# Side-chain swaps in a nanobody against a methyltransferase DNA-binding domain

A surface that mixes arginines, histidines, hydrophobic side chains and exposed backbone poses a problem of balance, since every polar group that a binder covers gives up contact with water. The target here, a Streptococcaceae protein containing a methylated-DNA-[protein]-cysteine S-methyltransferase DNA-binding domain, presented such a surface. All structures, and all gains, losses and neutral effects, were estimated by computation rather than measured.

Target sequence: MVKEFEDLKPETQRILEEIKAVPYGQVSSYRDIALRAGLINGARQVARALHGLSESHHLPWWRIIRADGTIGMHGQGRLEQIRLLKLEGVEVTDRGKVKPKEK

Starting nanobody (VHH): QLQLVESGGGLVQAGGSLRLSCTASGRIYVMGWFRQGPGKEREFVASIRWSDGITYYADSVKGRFTISRDNAKNTLYLQMNSLKSEDTAVYYCAKIERGGNPIWLYLDDVYDVWGKGTRVTVSS

The two are predicted to dock like this:
Amino acid sequence: MVKEFEDLKPETQRILEEIKAVPYGQVSSYRDIALRAGLINGARQVARALHGLSESHHLPWWRIIRADGTIGMHGQGRLEQIRLLKLEGVEVTDRGKVKPKEK
Amino acid sequence: QLQLVESGGGLVQAGGSLRLSCTASGRIYVMGWFRQGPGKEREFVASIRWSDGITYYADSVKGRFTISRDNAKNTLYLQMNSLKSEDTAVYYCAKIERGGNPIWLYLDDVYDVWGKGTRVTVSS
């Protein structure tokens, strides 16, 4: 059974809102999403929300990366994240480093 | 007391094989193995979905390691063949208790319960 947005805890609602707010062609980190949602050291909560809710709430999960600028996924998930980022014009190196858009 | 108990670690020569076991208690959606080598971050090795046995592997171990489980004994296994010095690490058993999107099974942050680890040393 898919939980509706209104039934989620307020912390989870804020996390989903911040994830959805990441624009096309841009990325954010688990840590930065957590901070914007008002959580200190909440990166695990962001990862758990993506695990549990990304499909049901149609989250742009591919725009969320590690704080060090790398993709932390492996296997099919890694390939799909890289593919989706590249389709949005985001450069990703062979090692999984996402190039910053600054300047 | 412990929900996850690993065993089977040891010293092995390069090219050799080793089999790890992890006995679990409680609810299981996914079980998996992570490892942390000297001076390195903890990294995903492999996981298996408990209900249907679908497996997931890190690229670095694909073809050399085989994850499996025994539902009747609530036991997770990792068969490690063609071992290399770079496989030297403390290997951790971990589990996820609740279902979700499998794309995240590679992230240690989504695993709820962790074992103490078992050391594997591969000598040249």

Residues were numbered sequentially along each chain, without an antibody numbering scheme. Each step made one or two swaps in the third complementarity-determining loop (CDR3) of the current lead, the best design up to that point.

## The target's Arg44 helix and His74 loop

Step 1 combined Tyr106→Arg and Asp109→Ser. Tyr106 had rested against target His74 and Gly75, while Asp109 had formed a salt bridge with target Arg44 and backbone hydrogen bonds to Arg44 and Arg48. The predicted binding call for the pair was a loss. No reliable bound structure emerged, and neither swap could be blamed individually.

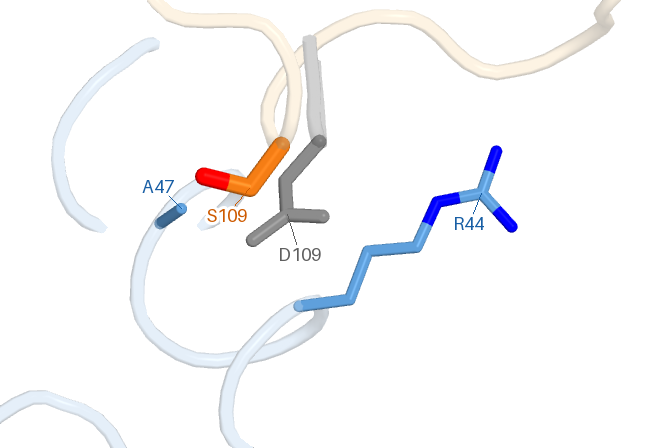
Asp109→Ser near target Arg44 and Ala47, with the old side chain gray, the new one orange and target residues blue. Each close-up shows one of several predicted models, with close polar atoms joined by dashes; some don't hold up in repeat predictions, and the text doesn't count them.

Step 2 paired Arg98→Leu, at a residue that grazed target His51, with Asp109→Lys, at the partner of target Arg44. With these swaps, the binder was predicted to bind far less readily. Its placement was uncertain. Repulsion between lysine and the target's arginines was plausible, although the change at 98 could have contributed.

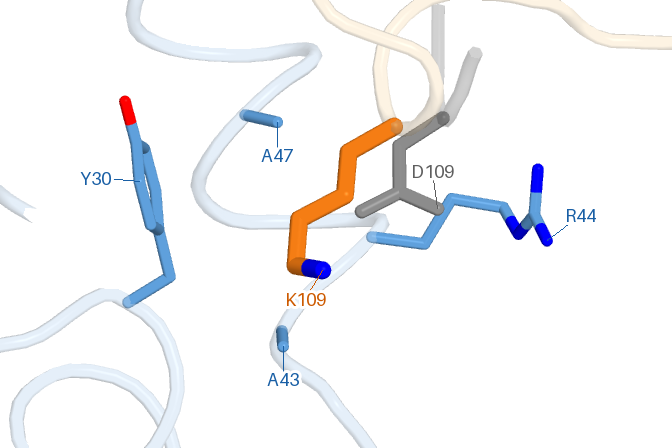
Asp109→Lys near target Tyr30, Ala43, Arg44 and Ala47.

Step 3 changed that same salt-bridging residue alone, through Asp109→Gly. This binder underperformed the current lead in modelled binding. It could not be positioned with confidence; glycine may have left the target surface uncovered or made the loop too flexible.

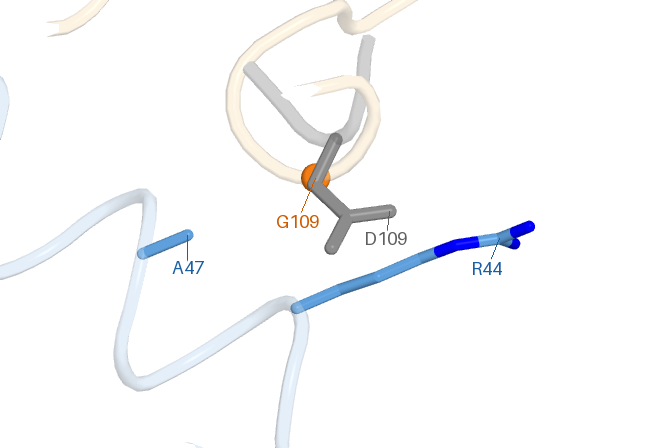
Asp109→Gly near target Arg44 and Ala47.

Step 4, Tyr106→Lys, replaced the ring lying on target His74 and Gly75. In this variant, predicted recognition was far poorer than in the current lead. No dependable contacts could be read, but a flexible, charged chain was probably a poor substitute for a flat ring against this loop.

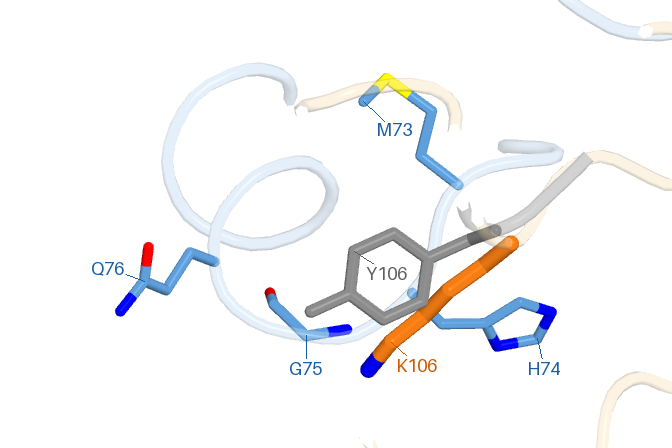
Tyr106→Lys near target Met73, His74, Gly75 and Gln76.

Step 5 introduced Gly99→Arg where the binder only brushed target His51. The computed binding call was essentially no change, and the swap was not kept. Arginine merely skimmed target His51 and Gly52, suggesting a peripheral position with room to spare.

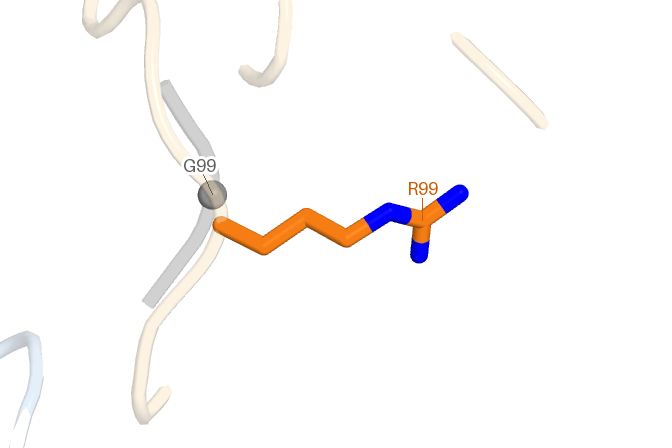
Gly99→Arg, with no target residue close enough to be drawn.

Step 6, Asp109→Leu, returned to the residue bonded to target Arg44 and Arg48. The binder was now expected to bind more readily and became the current lead. Leucine gave up those bonds and settled against target Tyr30 and Ala47, so nonpolar packing apparently outweighed the charge pair. Elsewhere, binder Asp108 gained a salt bridge with target Arg66, which may have helped, and binder Glu41 approached the like-charged target Asp68.

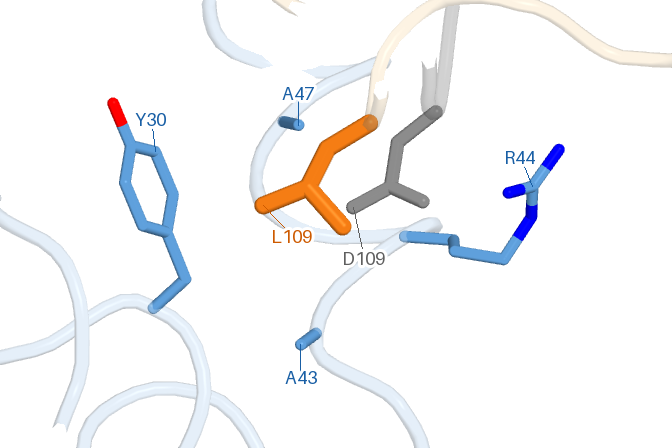
Asp109→Leu near target Tyr30, Ala43, Arg44 and Ala47.

## The target's Trp61 patch and its rim

Step 7 combined Trp104→Phe and Asp112→Tyr. Trp104 had contacted target Leu50, His51, Trp61 and Met73 and hydrogen-bonded to Ser54 and the Leu50 backbone; Asp112 had formed a salt bridge with target Arg48. The double variant outperformed the current lead in predicted binding, and both swaps were carried forward.

Phenylalanine kept the packing partners without the hydrogen bonds, and tyrosine lay against Arg48. Binder Asn101 picked up contacts with target Ser54 and Glu55, binder Ile103 reached target Glu80, and the like-charge approach of binder Glu41 disappeared. This step alone could not apportion the credit.

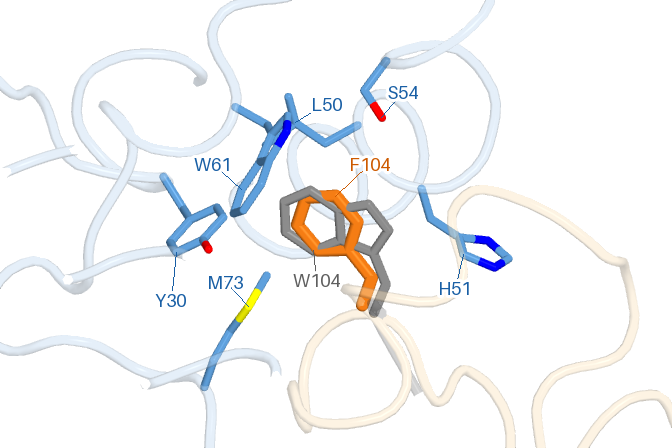
Trp104→Phe near target Leu50, His51, Ser54, Trp61 and Met73.

Step 8, Ile103→Leu, altered a side chain touching target Trp61, Met73, Gly77 and Glu80. Modelled recognition was about equal to that of the current lead, which was retained. Leucine traded target Met73 for Gln76, and binder Glu41 again neared target Asp68. Either aliphatic shape seemed to fit.

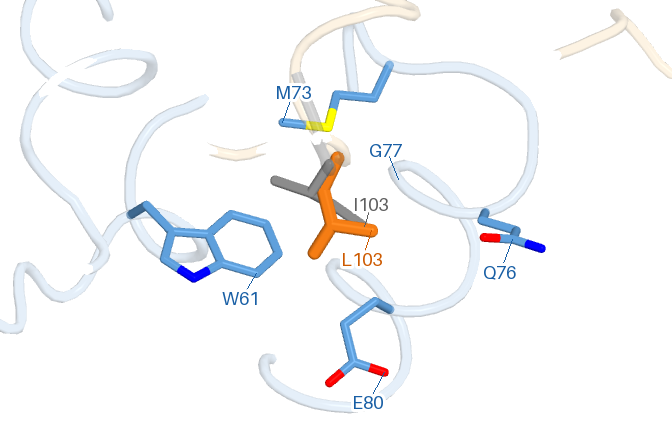
Ile103→Leu near target Trp61, Met73, Gln76, Gly77 and Glu80.

Step 9 made Asn101→Ser. The asparagine had shared a backbone-to-backbone hydrogen bond with target His51, hydrogen-bonded to Ser54 and leaned on Glu55. The predicted call on binding was a loss. Only the backbone bond survived, probably because serine was too short to reach the other partners. Binder Glu41 also moved close to target Asp68.

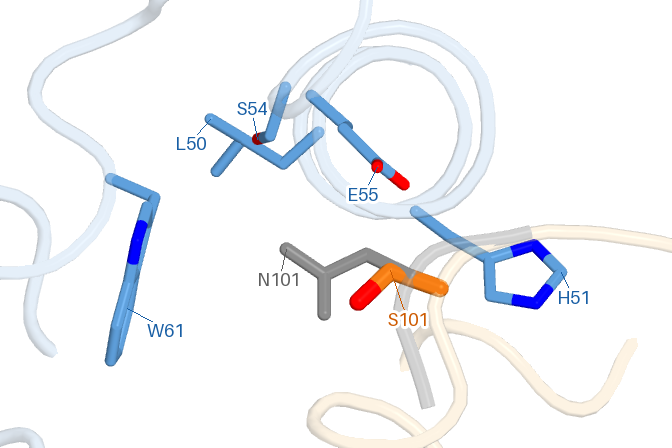
Asn101→Ser near target His51, Ser54, Glu55 and Trp61.

Step 10 joined Phe104→Leu with Tyr106→Val. Phe104 had occupied the patch around target Trp61, while Tyr106 had covered target His74 through Gly77 and bonded backbone to backbone with His74. So altered, the binder was expected to bind much less readily. No trustworthy complex was obtained. Smaller side chains may have left gaps, though their separate effects were unresolved.

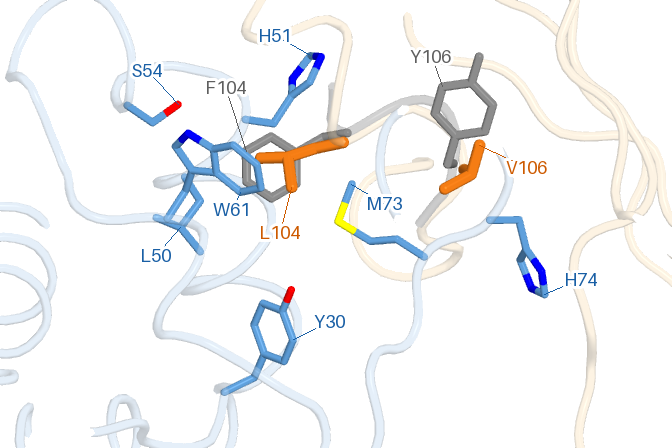
Phe104→Leu and Tyr106→Val near target Leu50, His51, Trp61, Met73 and His74.

## Around the target's Arg48

Step 11, Tyr112→Asp, put the starting residue back where tyrosine had lain against target Arg48. This binder surpassed the current lead in computed binding and replaced it. The salt bridge returned, suggesting that Arg48 was better served by a carboxylate than by a ring, even with binder Glu41 again near target Asp68. The new lead differed from that of step 6 only by Trp104→Phe, which pointed to phenylalanine as the source of the gain in step 7.

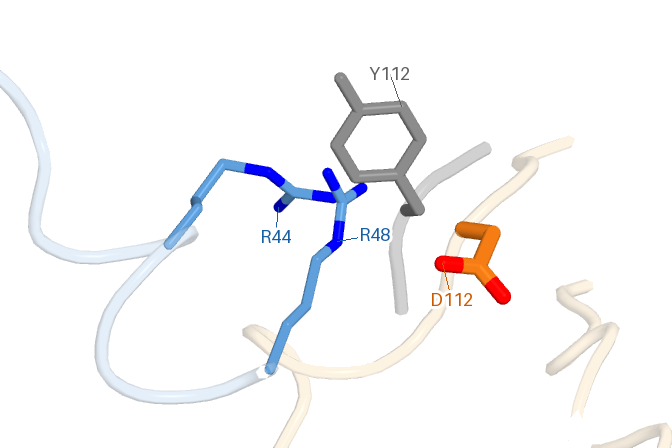
Tyr112→Asp near target Arg44 and Arg48.

Step 12, Val110→Leu, lengthened a side chain seated on target Ala47 and His51. Predicted recognition was poorer than in the current lead. Leucine kept His51 but shifted from Ala47 to Arg48, while binder Leu109 added contact with target Ala43. The compact valine probably fitted this helix face better.

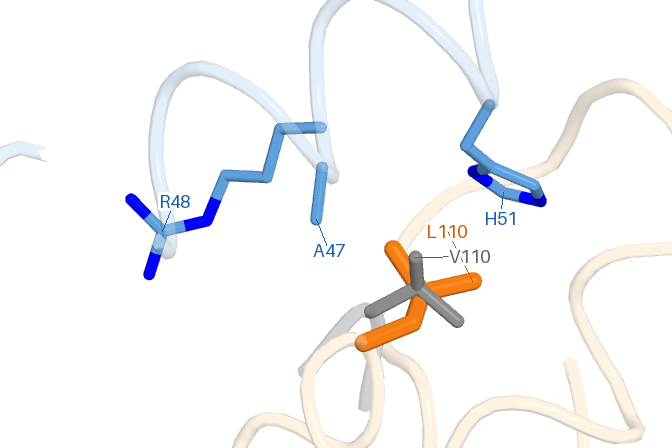
Val110→Leu near target Ala47, Arg48 and His51.

Step 13 combined Asp108→Phe and Tyr111→Lys. In the current lead, Asp108 made only glancing contact with target Arg44, and the Tyr111 backbone hydrogen-bonded to the same arginine. The modelled binding call was a large loss. The bound arrangement was uncertain, but removing an acid and adding a base beside the target's arginines may have been unfavorable.

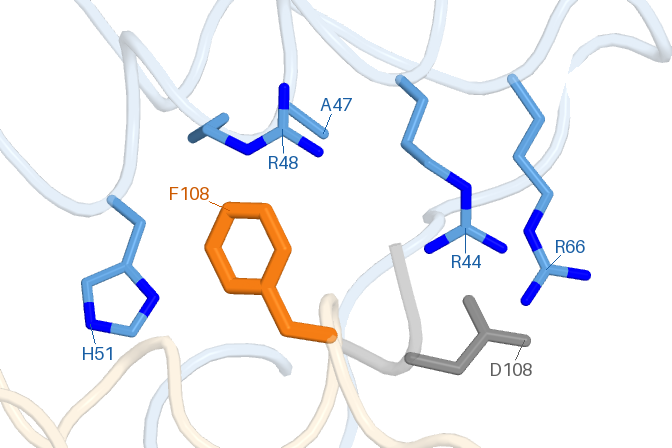
Asp108→Phe near target Arg44, Ala47, Arg48, His51 and Arg66.

## The target's His51 edge and Tyr30 corner

Step 14 paired Arg98→Thr, at a marginal contact with target His51, with Asn101→Ile, at the residue engaging target His51, Ser54 and Glu55. The resulting binder was predicted to bind far less readily. Threonine stayed marginal. Isoleucine kept the backbone bond and the Glu55 contact and reached target Trp61, but lost the Ser54 hydrogen bond. That loss echoed step 9, although neither swap was isolated here.

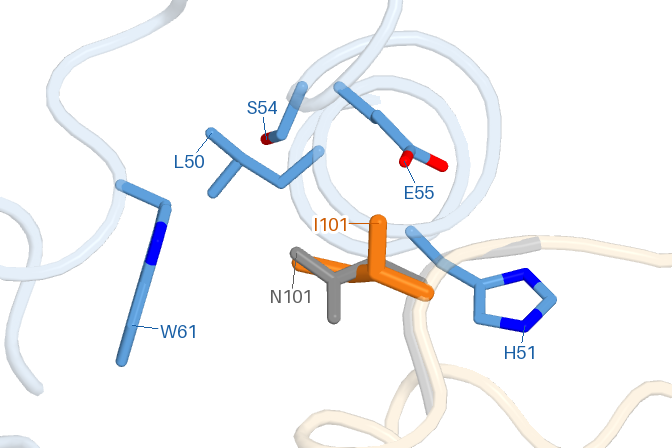
Asn101→Ile near target His51, Ser54, Glu55 and Trp61.

Step 15, Leu107→Gly, removed a side chain nestled against target Tyr30 and Gly72. The variant fell far short of the current lead in predicted binding. Glycine hardly reached target Gly72 and Met73, and binder Tyr106 lost its backbone bond to target His74 and its contact with Gly77. Leucine thus appeared both to fill space and to brace its neighbor.

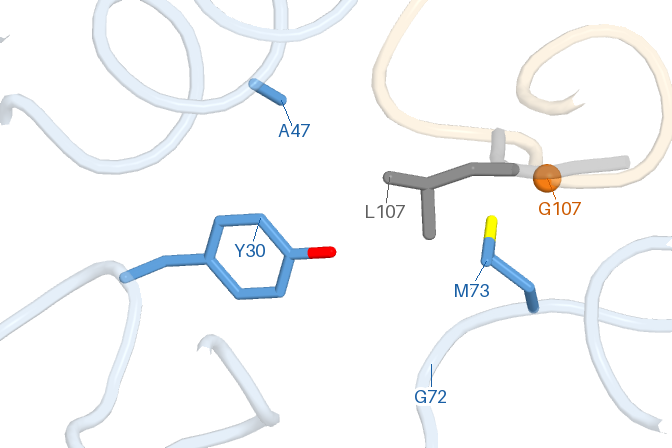
Leu107→Gly near target Tyr30, Ala47, Gly72 and Met73.

Step 16 made Gly100→Gln at a residue in faint contact with target His51 and Glu55. Computed recognition was much poorer than in the current lead, with no reliable placement on the target. The sparse contacts did not explain this; the loop may have needed a backbone shape that favored glycine.

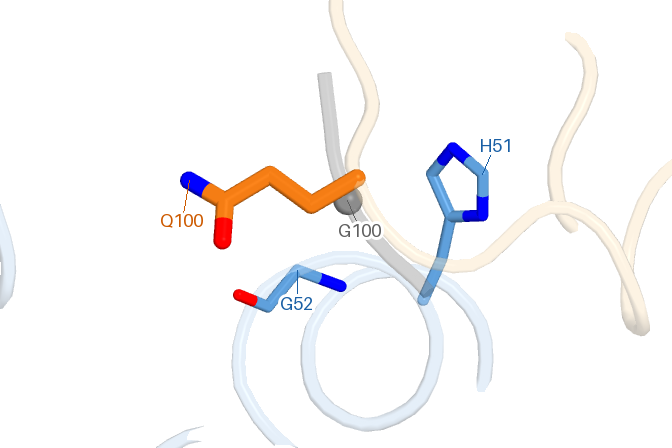
Gly100→Gln near target His51 and Gly52.

Step 17, Leu107→Asp, placed a carboxylate where leucine had met target Tyr30 and Gly72. The binding prediction was a large loss. Aspartate hydrogen-bonded to Tyr30 and formed a salt bridge with target Arg66, yet binder Tyr106 lost the same contacts as in step 15. The new polar bonds apparently could not replace leucine's nonpolar bulk.

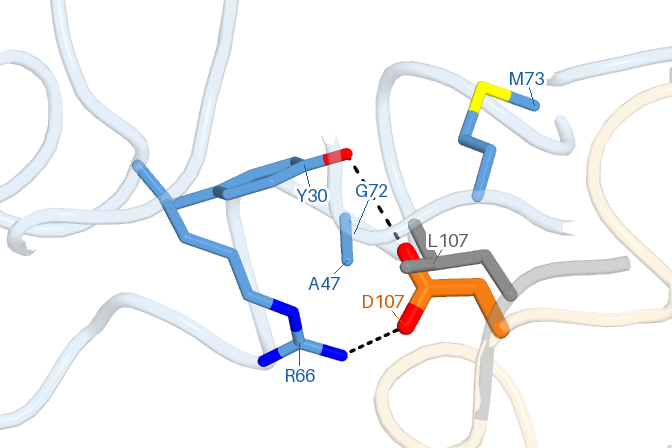
Leu107→Asp near target Tyr30, Ala47, Arg66, Gly72 and Met73.

## The whole interface

The best design was the lead from step 11, which differed from the start by Trp104→Phe and Asp109→Leu. It ranked far above the start in predicted binding, and its interface was modelled with moderate confidence.

Final sequence: QLQLVESGGGLVQAGGSLRLSCTASGRIYVMGWFRQGPGKEREFVASIRWSDGITYYADSVKGRFTISRDNAKNTLYLQMNSLKSEDTAVYYCAKIERGGNPIFLYLDLVYDVWGKGTRVTVSS

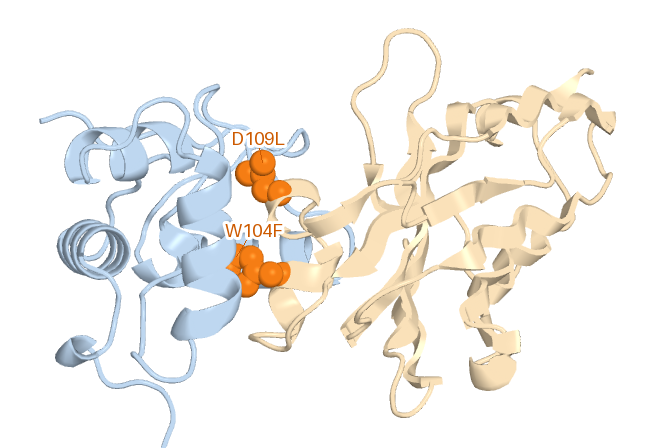
The final complex, with the target pale blue, the binder pale orange and the side chains that differ from the start as orange spheres.

The predictions favored a CDR3 with a hydrophobic center: phenylalanine at 104 against target Leu50, His51, Trp61 and Met73, tyrosine at 106 along the target's His74 loop, and leucines at 107 and 109 around target Tyr30. Binder position 103 accepted isoleucine or leucine, whereas 110 preferred valine to leucine. Polar side chains were favored at the flanks, with Asn101 bonding to target Ser54 and Asp112 pairing with target Arg48.

The predictions argued against lysine at binder position 106, glycine at 107 or 109, serine at 101 and glutamine in place of Gly100. They also discouraged choosing an acid simply because a target arginine was within reach: aspartate formed salt bridges from both 107 and 109, yet leucine ranked higher at each.